Design review of a minibinder against a DUF2501 domain-containing protein

The target was a DUF2501 domain-containing protein, possibly a single domain of it. Its site was a largely hydrophobic surface formed by several helices, with adjoining strands and loops.

Target sequence: MRNLVRVSLTGLFLGANLATAFAQATPEQMEMAYNAARNQLGVLQYCQEKGYTDGGAIDIQTKMIALIPAPADTSKADAAEATGKQGKVSAMGMEQDIATSAKAQNISEEKLCQTMADAVKQAGAQLPQ

Starting design, a 63-residue minibinder: PSIPAVVLAIITALIILTALVYFKPQLMEAGVTEEEWEEMLREVKKELRELVEELKEEIKRHQ

All structures and binding outcomes described here came from computational prediction, and none was measured.

The binder's first helix made most of the starting interface. Its V7, L8 and I11 gathered around target I68, its L14 and T18 lay by target Q40, and its Y22 and F23 reached the target's strands. The second helix added a salt bridge from binder E36 to target R6, along with scattered packing contacts.

The first mutant carried F23I, replacing a ring that lay across target strand residues V89, A91, M94, E95 and Q96. Weaker binding was computed for this change, and the starting design was kept. Isoleucine held on to target M94 alone, probably because a short, branched side chain could not span the surface that the flat ring had covered.

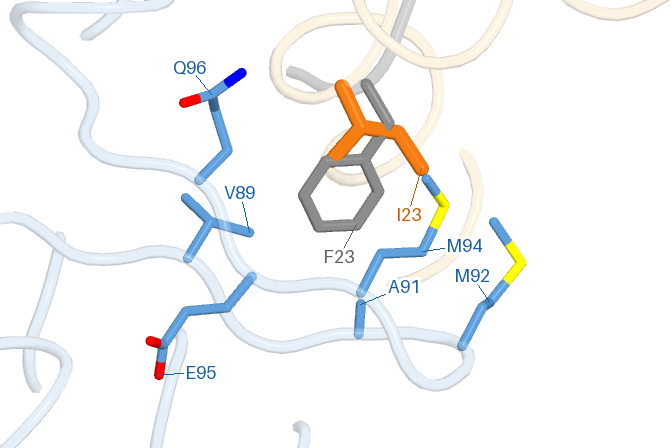
F23I is shown with the old side chain in gray, the new one in orange and target residues, including V89, A91, M94 and Q96, in blue. These views use one predicted model apiece and draw its polar contacts as dashes; a bond that most other predictions lack is treated as absent in the text.

L17Y changed a first-helix leucine that rested against target M116. The predicted interaction was about as strong after the change as before, and leucine stayed. Tyrosine met target T115 and A119 instead, apparently an even trade along the same target helix.

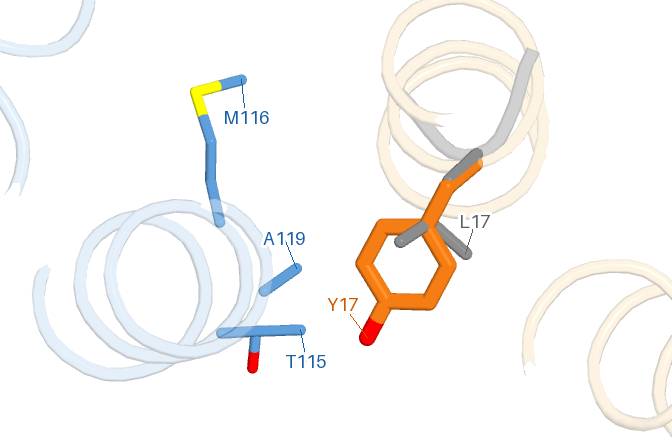
L17Y is shown beside target T115, M116 and A119.

L17H put a smaller, polar ring in place of that leucine beside target M116. What it produced was tighter predicted binding, and this mutant became the best design so far. Histidine settled against target A119, while binder L14, T18 and V21 gained packing with target M64, Q40 and T115, respectively, and binder I59 lost target Q126. Since tyrosine had also reached A119, the benefit may have come from the compact ring letting its neighbors seat more closely.

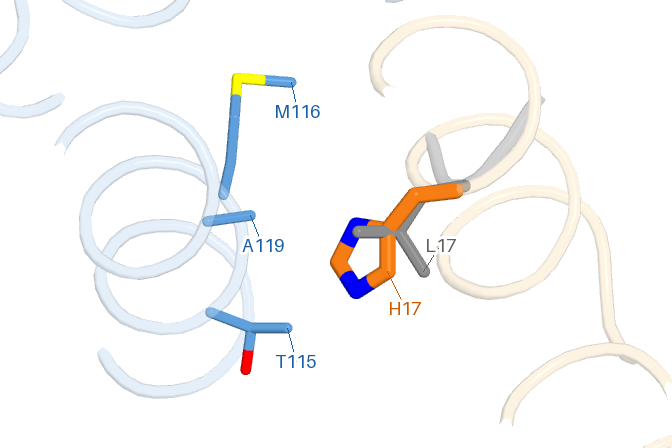
Target T115, M116 and A119 are drawn around L17H.

With H17 carried forward, E47N altered a second-helix glutamate that lay against target G15 and L18. The mutant was expected to roughly match the best design so far, so E47 stayed. Asparagine contacted target F13 instead, which suggested that neither the charge nor the reach of glutamate was essential.

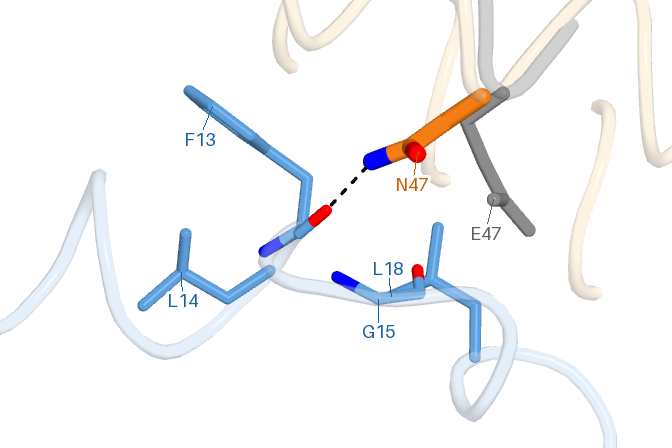
E47N appears with target F13, L14, G15 and L18.

V7I enlarged a first-helix valine nestled among target M64, L67 and I68. Computed binding was essentially unaltered, and valine was retained. Isoleucine had the same partners, while binder L55 lost target L127. Valine seemed already large enough for this hydrophobic patch.

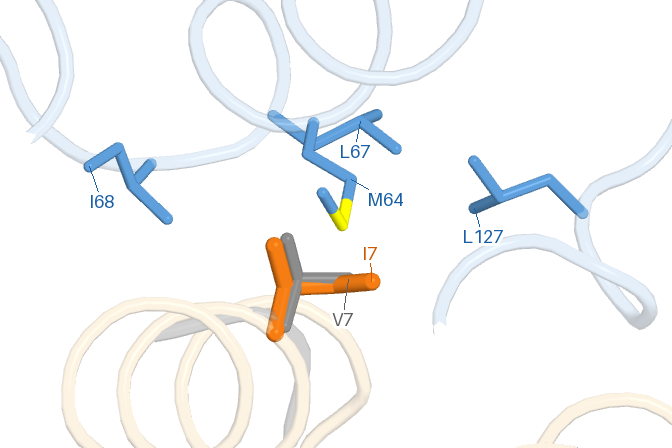
V7I is shown with target M64, L67, I68 and L127.

Q26T shortened a glutamine near the end of the first helix that leaned on target M94. The change left the predicted interaction about as strong and was set aside. Threonine only grazed target M94 and Q96, while binder I16 and V44 picked up target F13. Either the original contact mattered little or these gains may have offset its loss.

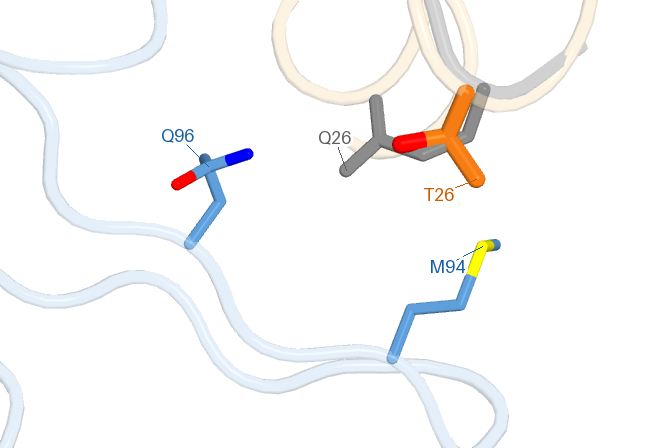
Q26T appears beside target M94 and Q96.

L14Y replaced a leucine in the middle of the first helix, surrounded by target M64, A119, V120 and A123. What followed was far weaker predicted binding, and leucine stayed. Tyrosine kept V120 and A123, reached target Q40 and hydrogen-bonded to target Q61, but gave up M64 and A119. Contacts shifted elsewhere too, with binder Y22 losing target M116. The ring was probably too bulky for the pocket, disturbing the fit more than a hydrogen bond could repay.

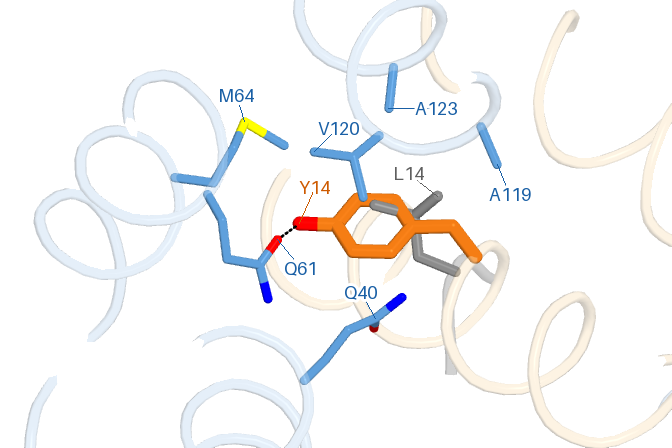
Target Q40, Q61, M64, A119, V120 and A123 are drawn around L14Y.

T18Q lengthened a first-helix threonine that hydrogen-bonded to target Q40 and fitted against both Q40 and M116. The best design so far was predicted to remain the better binder. Glutamine still touched both residues, but its hydrogen bond went to the M116 backbone, and binder E47 lost its packing with target L18. The longer side chain may have been poorly placed to pair with Q40.

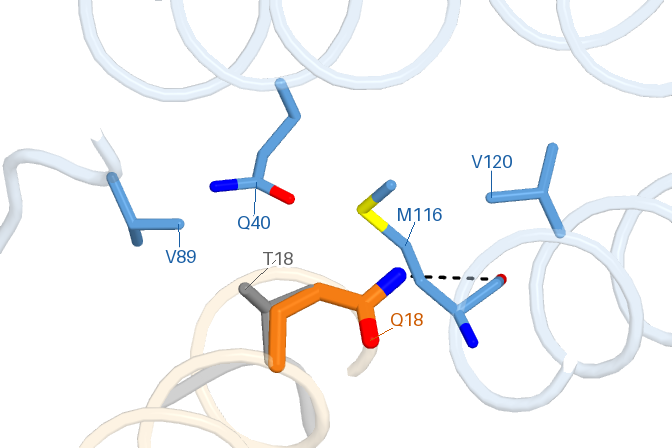
T18Q is shown with target Q40, V89, M116 and V120.

T18D put a charge in place of the same threonine between target Q40 and M116. Computed binding fell sharply, and T18 was kept. Aspartate preserved the Q40 hydrogen bond and the M116 contact, with less packing on Q40, and binder Y22 and Q26 gained hydrogen bonds to target Q96. These contacts did not explain so large a loss. One plausible cost was stripping water from a carboxylate in a partly buried position.

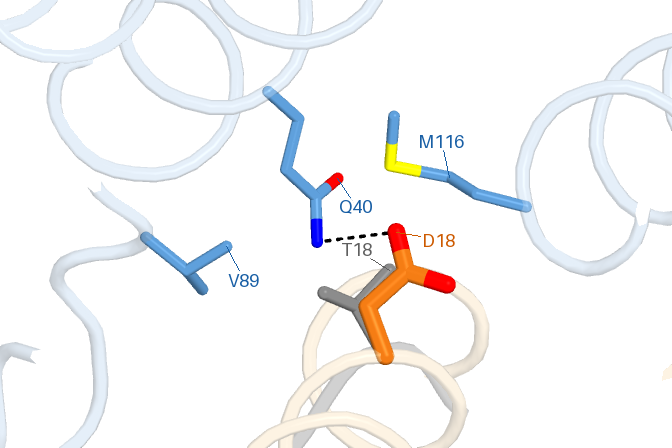
T18D appears with target Q40, V89 and M116.

F23V cut back the ring that, in the best design so far, covered target A91, M94, E95 and Q96. The change undermined the predicted interaction and was dropped. Valine reached only M94 and Q96, although binder Q26 gained a hydrogen bond to the backbone of target E95. As with isoleucine, a small branched residue seemed unable to cover enough of the strands.

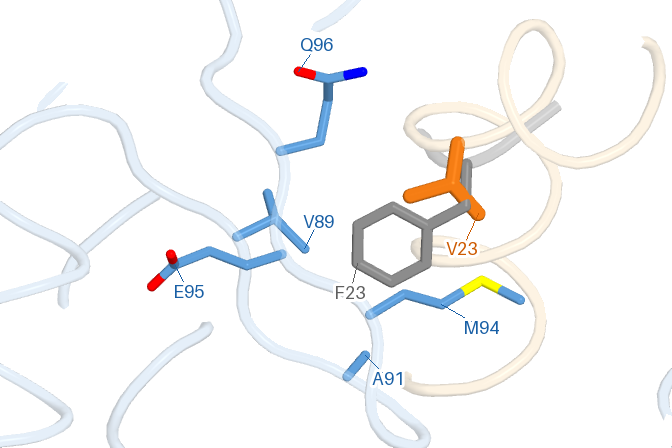
F23V is shown beside target V89, A91, M94, E95 and Q96.

Y22R changed a first-helix tyrosine set among target V89, I98, L112 and M116. That tyrosine also hydrogen-bonded to the L112 backbone and, through its own backbone, to target S101. What arginine produced was far weaker predicted binding, and it was not kept. The mutant could not be placed reliably, so its contacts were unknown, but a charge was probably ill suited to this hydrophobic pocket.

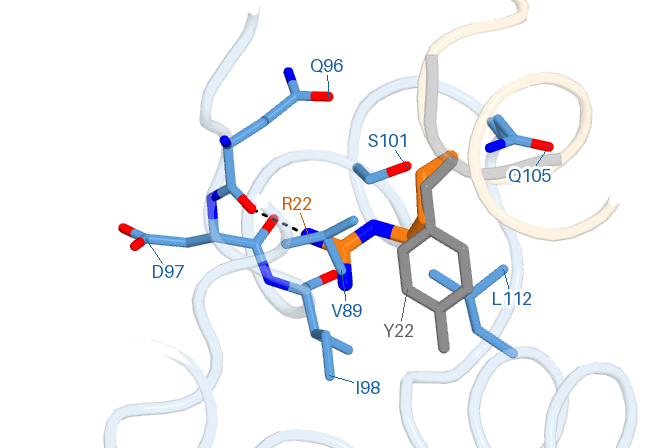
Y22R is drawn with target residues including V89, I98, S101 and L112.

Y22L put an aliphatic residue in the same pocket, removing the hydroxyl that bonded to target L112. This mutant was expected to bind about as well as the best design so far and was not adopted. Leucine kept target V89, I98 and M116 and the backbone bond to S101, but lost L112. Hydrophobic packing apparently sufficed without the ring or its hydroxyl.

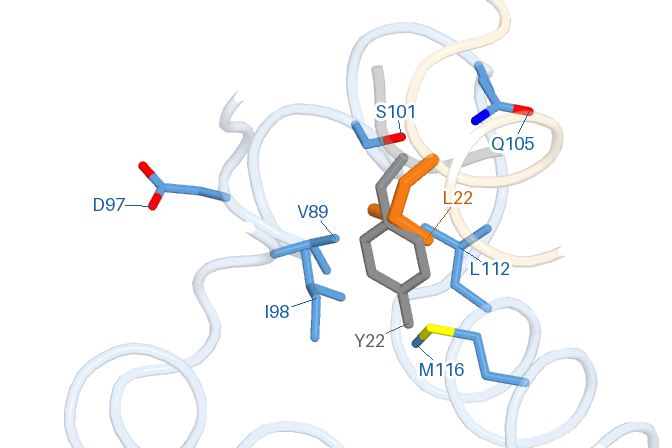
Y22L appears with target residues including V89, I98, S101, L112 and M116.

Y22I exchanged that tyrosine, with its contacts to target V89, I98, L112 and M116, for a beta-branched residue. Tighter binding was computed, and the mutant became the best design so far. Isoleucine lay against target V89, Q96, L112 and M116 and retained the backbone bond to S101. Binder T18 gained target V89, but it had done so with leucine too. The advantage more likely came from isoleucine's shape, which reached Q96 without letting go of L112.

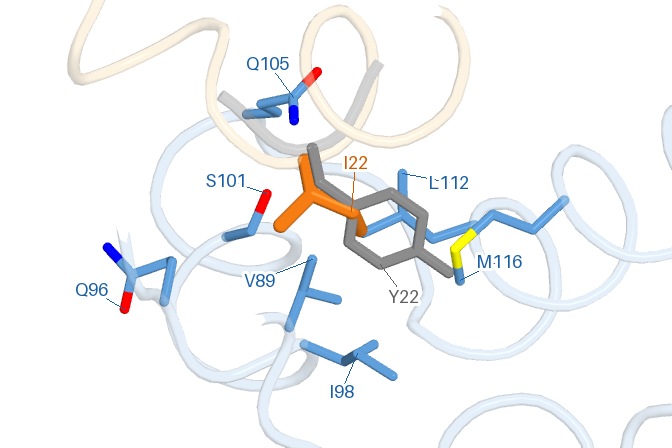
Y22I is shown with target residues including V89, Q96, S101, L112 and M116.

With H17 and I22 both in place, T12I changed a first-helix threonine that touched target F22. The predicted strength of the interaction was little disturbed, and threonine stayed. Isoleucine kept F22 and added target A33, while target F13 traded binder E43 for E47. The extra hydrophobic contact seemed to be worth little.

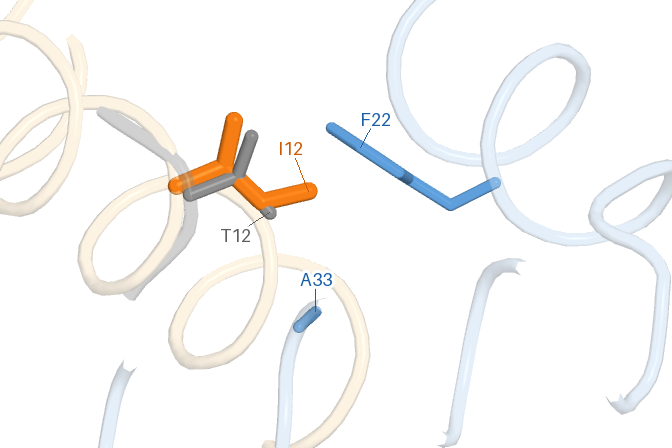
Target F22 and A33 are drawn beside T12I.

K24R swapped a lysine late in the first helix, next to target Q105, for another positive residue. It produced much the same predicted binding and was not carried forward. Arginine also lay against Q105, consistent with one long side chain standing in for another.

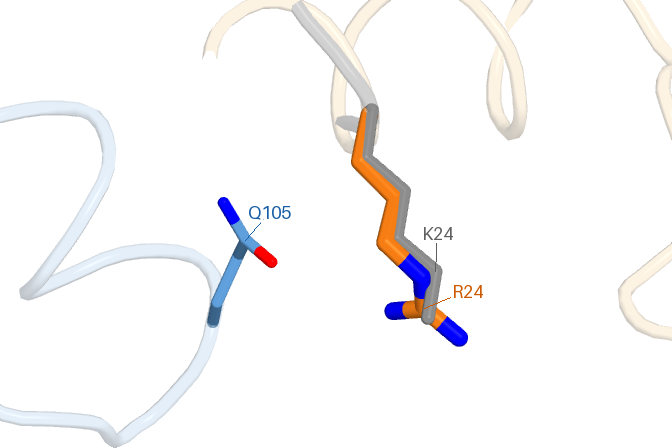
K24R appears next to target Q105.

V6I enlarged a valine early in the first helix that only brushed target A19. The mutant was predicted to be on a par with the best design so far, and V6 remained. Isoleucine made equally faint contact, although binder P1 now met target A19. The position was probably too peripheral for an added carbon to matter.

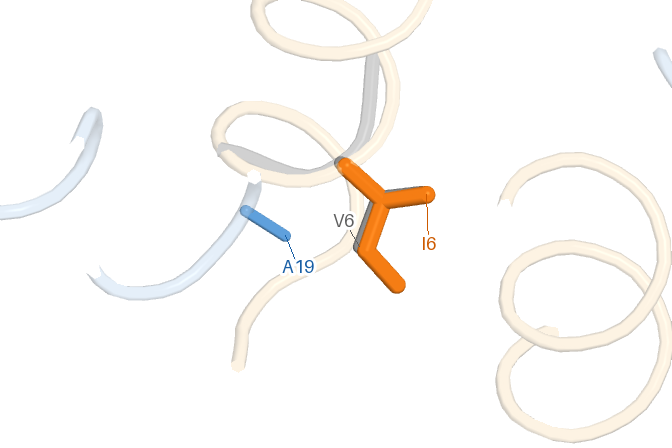
V6I is shown with target A19.

I11L moved the branch point of a first-helix side chain lodged against target M64 and I68. About the same binding was computed, so isoleucine was kept. Leucine retained both partners and added target A37 and I65, but binder L14 lost target M64. The gain and loss may have cancelled.

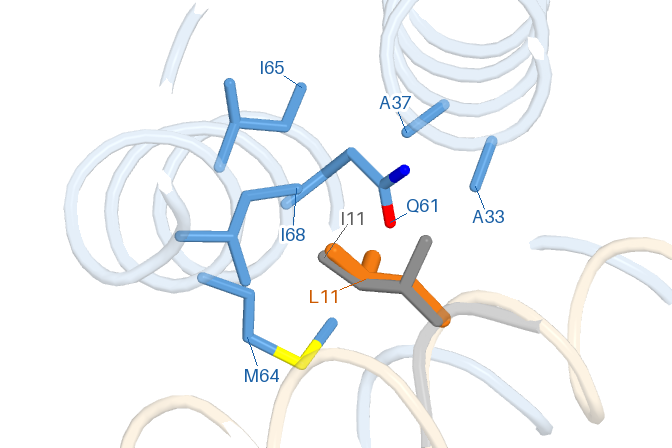
Target A33, A37, Q61, M64, I65 and I68 are drawn around I11L.

K24M removed the charge from the lysine beside target Q105. The change made little difference to the predicted interaction, and lysine stayed. Methionine touched Q105 as lysine and arginine had, suggesting that this contact did not depend on charge.

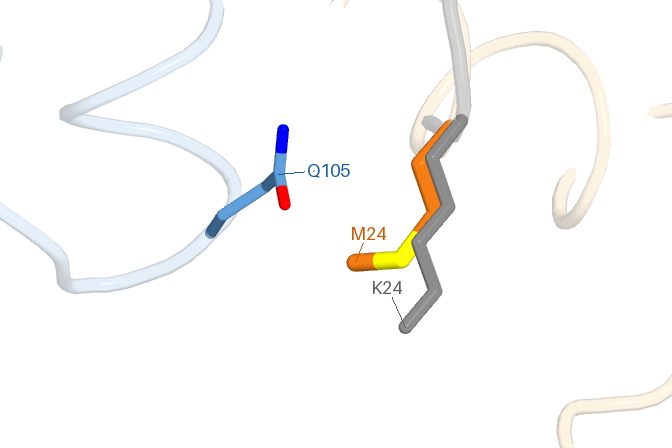
K24M is shown beside target Q105.

The best design overall carried L17H and Y22I. It was predicted to bind far better than the starting design, and its interface was modelled with confidence.

Final sequence: PSIPAVVLAIITALIIHTALVIFKPQLMEAGVTEEEWEEMLREVKKELRELVEELKEEIKRHQ

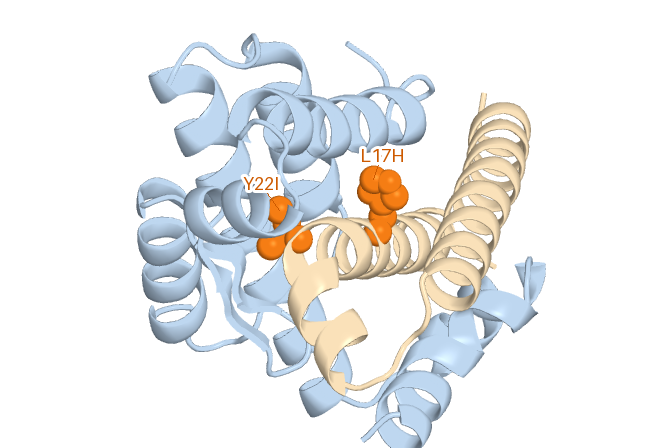
The whole final complex is shown with the target in pale blue, the binder in pale orange and the side chains changed by L17H and Y22I as orange spheres.

The predictions favored a binder whose first helix carried the interface, with hydrophobic residues at positions 7, 8 and 11 around target I68. They favored leucine at 14 against target A119, V120 and A123, histidine at 17 beside target T115 and A119, and a small, neutral threonine at 18 bonded to target Q40. Position 22 called for a hydrophobic side chain among target V89, L112 and M116, with isoleucine the best of those tried, and position 23 for a broad phenylalanine ring across the target's strands. Binder positions 6, 7, 11, 12, 24, 26 and 47 tolerated the changes tried, without predicted gain. The things to avoid were a small branched residue at 23, a longer side chain at 18 and, above all, a bulky ring at 14, a negative charge at 18 or a positive one at 22.